# Side-chain substitutions in a minibinder against Vibrio cholerae Smg

The site on the Smg homolog from Vibrio cholerae posed a problem of mixed chemistry. Its helices presented aromatic and aliphatic side chains, while acidic and amide groups lay alongside them and in an adjoining loop. A binder had to cover the nonpolar surface without stripping water from polar groups that it could not pair with.

Target sequence: MMMDILMYLFETYVHSDADLQVDQDQLEDELLRAGFHQKDIYKALHWLEELAALQQTDAQTAIAKSAPTSMRIYAPEEIERLDLESRGFLLFLEHINVLTPETREMVIDRVMGLETDEFELDDLKWIILMVLFNVPGNENAYTVMEELLYSKEQGILH

The starting design was a three-helix minibinder of 86 residues: SDEGLTPEEREERRERRRLRRERRRLMREINDLQKEIKDKGKESEEVKEILLAFIIIGLKYAEGVLTEKMIEKLENLKERLEKILA

All structures and binding outcomes here were computed, and no affinity measurement backs them. Each step was made on the current lead, meaning the best design up to that point, and was compared with it.

1. All told, the G58Y/K60Y variant was predicted to bind the target far more weakly. In binder helix 2, Gly58 had only grazed target Met130, Phe133 and Tyr142, while Lys60 had rested against target Phe10 and Val14. The variant could not be placed reliably, so its new contacts were unknown. A tyrosine in place of glycine may have crowded the interface, but the two substitutions were not tested apart. The starting design remained the current lead.

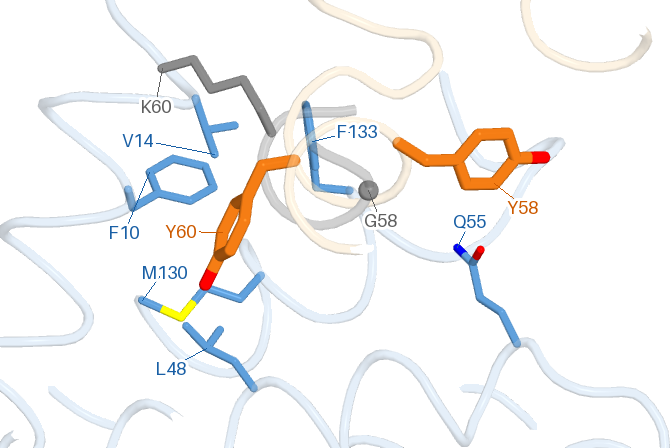
G58Y/K60Y with target Phe10, Val14, Met130 and Phe133, the old binder overlaid on the new pose, with old side chains in gray, new ones in orange and target residues in blue. Each close-up shows one of several predicted models, with close polar atoms joined by dashes; some don't hold up in repeat predictions, and the text doesn't count them.

2. As for E9F/K69N, the binder ended up with far worse predicted binding. Glu9 in binder helix 1 had made only glancing contact with target His158, and Lys69 in binder helix 3 had formed a salt bridge with target Asp17. Neither new side chain carried a charge, and no dependable pose emerged. The old contacts did not establish why the loss was so large, and the pair was dropped.

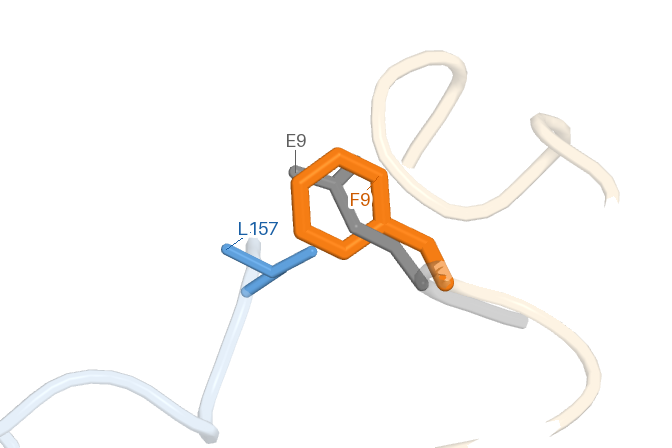
E9F with target Leu157, the old binder superimposed on the new pose.

3. Once the binder acquired R23Y/A53S, its complex with the target was expected to be far less stable. Arg23 in binder helix 1 had lain against target Tyr142 and paired with target Glu146, whereas Ala53 in helix 2 had just brushed target Tyr13 and Val22. Losing the positive charge beside Glu146 was a plausible cause, although the variant's pose was uncertain and the more polar serine could have contributed. Neither substitution was kept.

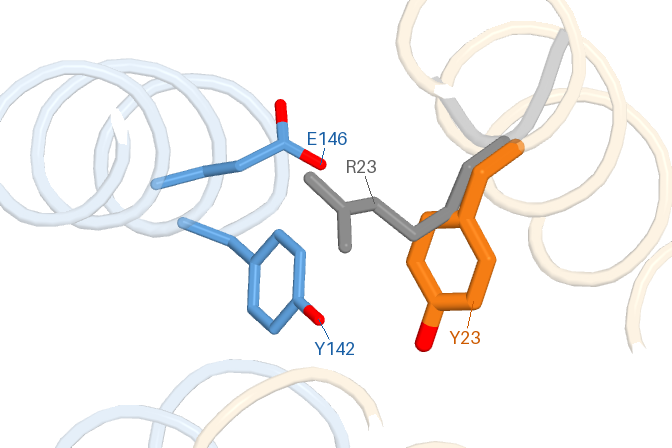
R23Y with target Tyr142 and Glu146, the old binder overlaid on the new pose.

4. By the model's reckoning, the R16N/L66K variant was a far weaker binder than the current lead. Arg16 in binder helix 1 had formed a salt bridge with target Glu146, while Leu66, in a binder loop, had no consistent target partner. A short, neutral asparagine could not replace that ion pair, and the lysine might have disturbed the binder's own fold. Without a trustworthy pose both explanations remained conjecture, and the current lead stood.

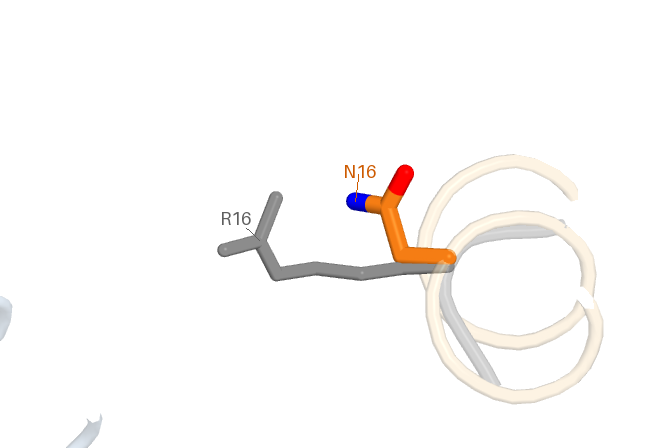
R16N, with the old binder superimposed on the new pose and no target residue near enough to be drawn.

5. All told, the E63M/K69H variant bound the target far more weakly in the prediction. Glu63 in binder helix 2 had contacted target Phe10 and hydrogen-bonded to target Trp126, and binder Lys69 had paired with target Asp17. Methionine offered a poor hydrogen-bond acceptor and histidine little charge, but the variant had no convincing placement, so the damage could not be assigned to either. Both were discarded.

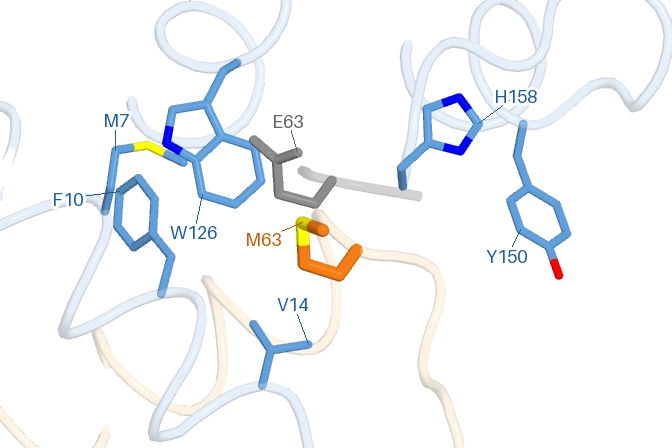
E63M with target Met7, Phe10, Val14, Trp126, Tyr150 and His158.

6. As for I55V/L59F, the binder ended up binding far better in the model. Both positions lay in binder helix 2. Val55 kept the isoleucine's contacts with target Leu51 and Ala52. Phe59 retained the leucine's contacts with target Phe10, Trp126 and Met130, and also reached target Leu6 and Leu48. Elsewhere, binder Arg28 gained a salt bridge with target Glu139, and binder Gln34 and Phe54 engaged target Gln55. The aromatic ring probably filled the hydrophobic pocket more completely, although its effect was not separated from the valine's. This variant became the current lead.

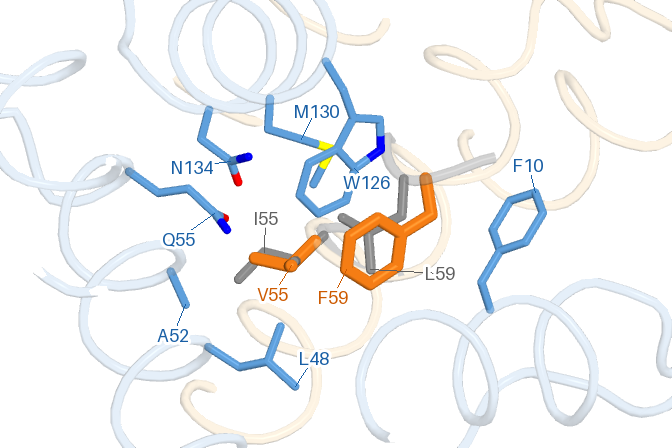
I55V/L59F with target Phe10, Leu48, Ala52, Trp126 and Met130.

7. With Q34L/R80F in the binder, the complex was predicted to be far less stable. Gln34 in binder helix 1 had leaned on target Gln55 and hydrogen-bonded to it, while Arg80 in helix 3 had bonded to the backbone of target Leu20. Neither nonpolar replacement could make such a side-chain bond, which suggested that at least one of these polar contacts mattered. No reliable pose was available to check this, and the pair was rejected.

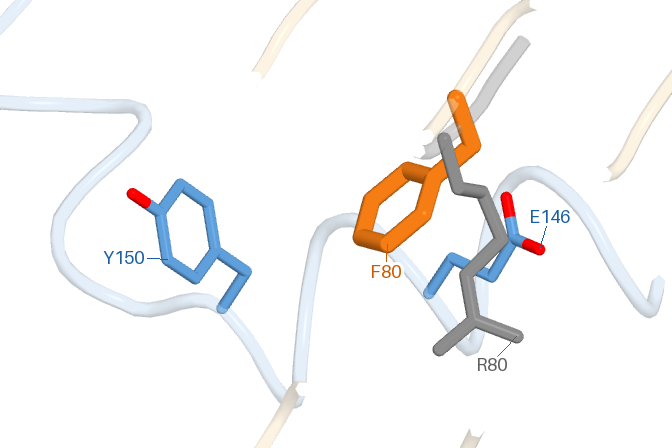
R80F with target Glu146 and Tyr150, the old binder overlaid on the new pose.

8. By the model's reckoning, the R23K/K69E variant was about as good a binder as the current lead. Binder Lys23 preserved the arginine's contact with target Tyr142 and its salt bridge with target Glu146, consistent with a preference for positive charge there. Binder Glu69 replaced the salt bridge to target Asp17 with a close approach of like charges. The pose shifted, and the binder's N-terminus met target Glu153, Ile156 and Leu157, while binder Arg28 lost its bonds to target Glu139 and Asn140. Gains may have offset losses, but the result argued against blaming steps 2 and 5 simply on the missing Lys69 salt bridge. The variant was not carried forward.

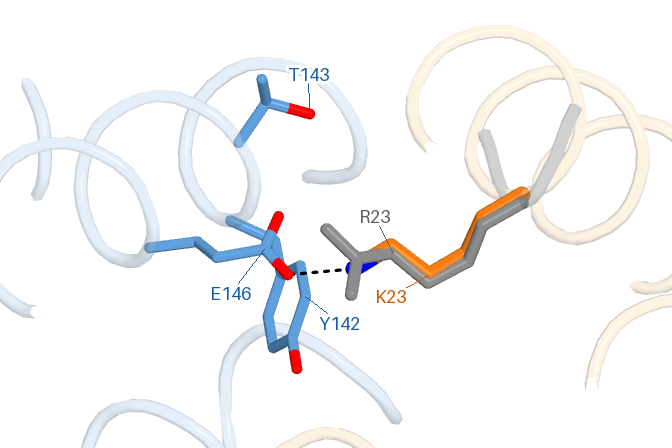
R23K with target Tyr142, Thr143 and Glu146.

9. All told, the N31K/E43Q variant was computed to bind the target much as before. Asn31 in binder helix 1 had touched target Pro136 and hydrogen-bonded to target Glu139. The longer Lys31 formed a salt bridge with that glutamate and bonded to the backbone of target Phe133 and Val135. In a binder loop, Gln43 hydrogen-bonded to target Gln56, which Glu43 had scarcely reached. However, binder Gln34 lost its bond to target Gln55, and binder Arg28 its bond to target Asn140. These losses, or the cost of desolvating lysine, may have cancelled the gains, and the current lead was unchanged.

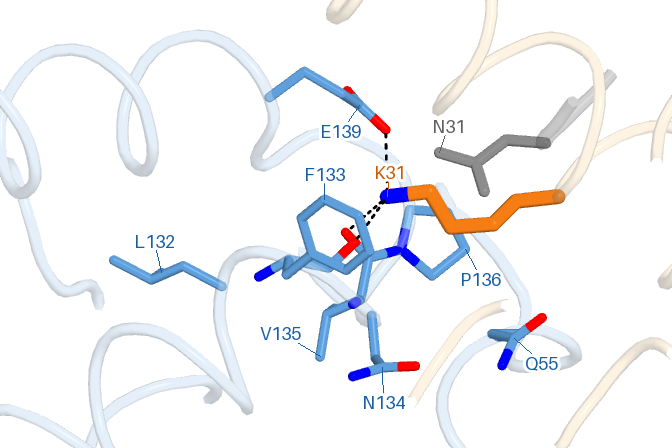
N31K with target Gln55, Phe133, Asn134, Val135, Pro136 and Glu139.

10. As for K38N/A62F, modelled binding ended up far worse. Ala62 in binder helix 2 had sat against target Leu129, with its backbone hydrogen-bonded to target Tyr150, whereas Phe62 contacted target Met7 instead. In binder helix 1, Asn38 exchanged the lysine's bond to the backbone of target Gln56 for bonds to target Thr57 and Asp58. Binder Arg16 and Arg20 picked up target Tyr150, while binder Arg28 lost its salt bridge with target Glu139. The ring may have been too large for the alanine's space, forcing a rearrangement, though K38N could have shared the blame. Neither was retained.

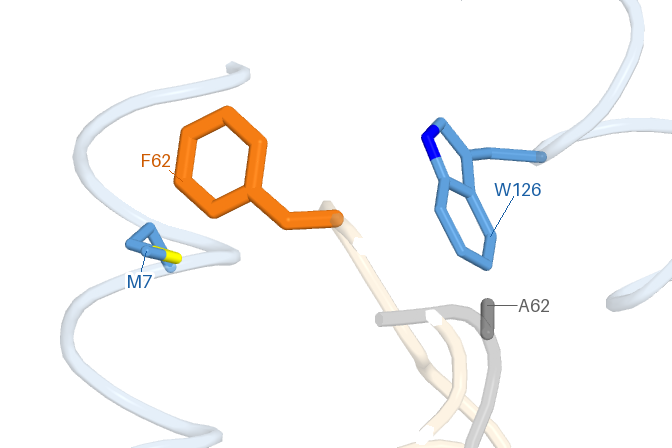
A62F with target Met7 and Trp126, the old binder superimposed on the new pose.

11. Once the binder acquired R24N/L51R, the complex was expected to be more stable. In binder helix 1, Asn24 stayed against target Glu139 but traded the arginine's hydrogen bond to target Asn140 for one to target Thr143, which also gained a bond from binder Arg23. In helix 2, binder Arg51 kept the leucine's backbone bond to target Gln55 and its contacts with target Gln55 and Gln56. Binder Lys38 lost its bond to the target Gln56 backbone. The benefit may have come from the bonding around Thr143 or from a more polar neighbour for the glutamines. Both substitutions entered the current lead.

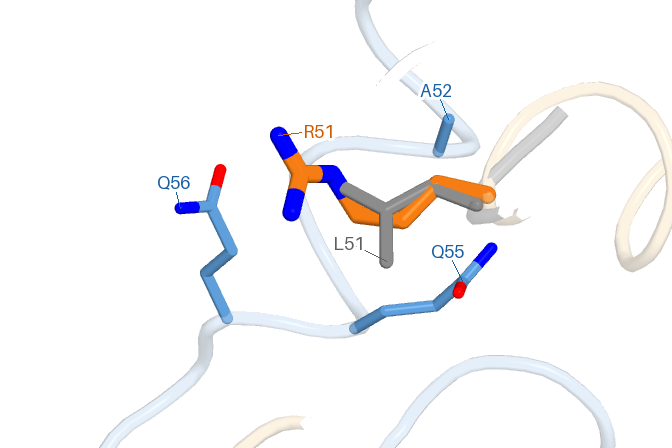
L51R with target Ala52, Gln55 and Gln56.

12. By the model's reckoning, the V55L/Y61M variant roughly matched the current lead. In binder helix 2, Leu55 added target Leu48 and Met130 to the valine's partners, target Leu51 and Ala52. Binder Met61 lay against target Phe133 as the tyrosine had, and its backbone bonded to target Tyr142. Meanwhile, binder Phe59 gained target Met7 but lost target Leu48, suggesting that the packing had merely been redistributed. The pair was set aside.

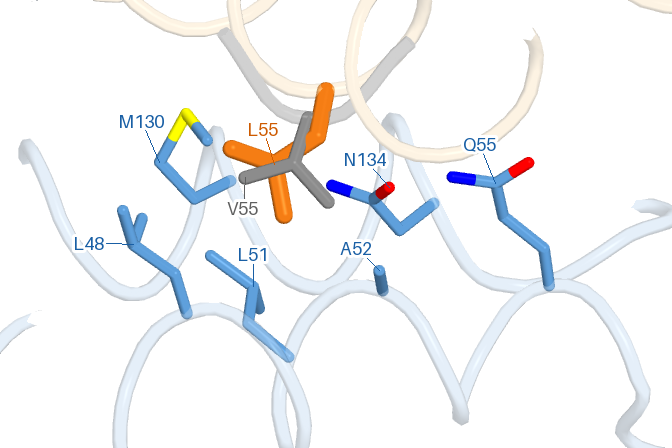
V55L with target Leu48, Leu51, Ala52 and Met130.

13. All told, the E49S/Y61L variant was predicted to bind the target slightly more strongly. Glu49 in binder helix 2 had rested on target Val22, close to the like charge of target Asp23. Ser49 removed that charge and hydrogen-bonded to the Val22 backbone, while binder Leu61 maintained the contact with target Phe133. Binder Asn31 lost its bond to target Glu139, and binder Ile56 its contact with target Tyr13. Relief of repulsion was a reasonable explanation for the small gain, though E49S was not tested alone. This variant became the current lead.

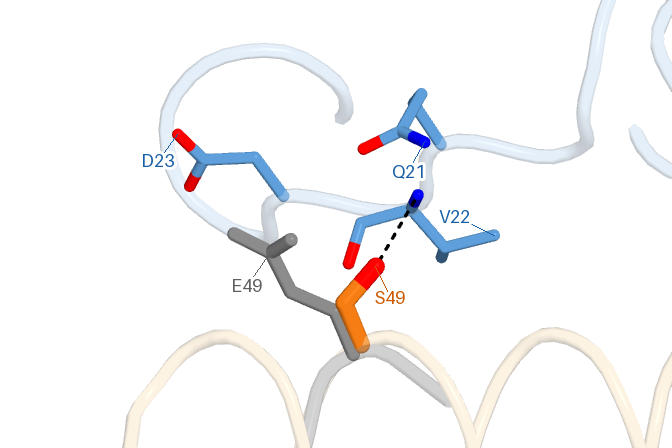
E49S with target Gln21, Val22 and Asp23.

14. As for R51E/K73W, the binder ended up with about the same predicted affinity. Binder Glu51 kept the arginine's contacts with target Gln55 and hydrogen-bonded to target Gln56, suggesting that these neutral amides accepted either charge. In binder helix 3, Trp73 gave up the lysine's bond to the backbone of target Ser16 and settled against target Val14. Binder Arg13 gained contacts with target Ile156 and His158, while binder Lys69 lost its salt bridge with target Asp17. The exchanges appeared to balance, and neither substitution was adopted.

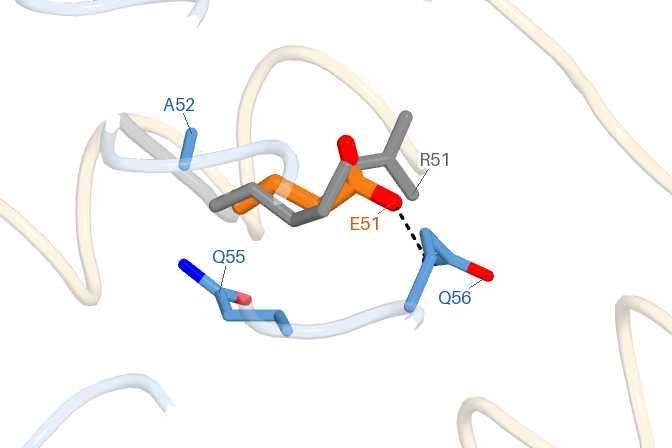
R51E with target Ala52, Gln55 and Gln56.

The best design overall came from step 13. It carried R24N/E49S/L51R/I55V/L59F/Y61L and was predicted to bind far better than the start, with a confidently modelled interface.

Final sequence: SDEGLTPEEREERRERRRLRRERNRLMREINDLQKEIKDKGKESEEVKSIRLAFVIIGFKLAEGVLTEKMIEKLENLKERLEKILA

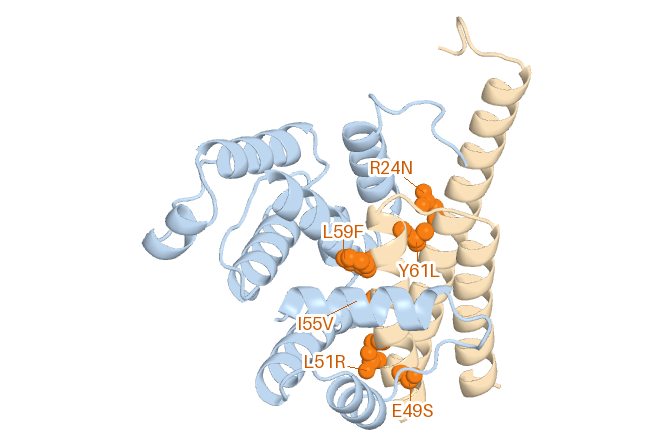
The whole final complex, with the target in pale blue, the binder in pale orange and the side chains that differ from the start as orange spheres.

The predictions favored a hydrophobic core on binder helix 2. Phe59 sat among target Met7, Phe10, Trp126 and Met130, valine or leucine at binder position 55 faced target Leu51 and Ala52, and binder Phe54 and Leu61 covered target Phe133. Position 61 did not appear to need an aromatic ring.

Around that core, they favored polar partners: a positive side chain at binder position 23 for target Glu146, asparagine at 24 for target Thr143, and a small neutral residue at 49 near target Asp23. They also supported keeping the hydrogen bonds from binder Gln34 to target Gln55 and from binder Arg80 to the target Leu20 backbone. Binder positions 51 and 69 tolerated charge reversal.

The predictions disfavored variants with bulky rings at binder positions 58 or 62, without the positive charges at 16 or 23, or with nonpolar side chains at 34 and 80. Because every substitution came with a partner, each single-position preference remained an inference.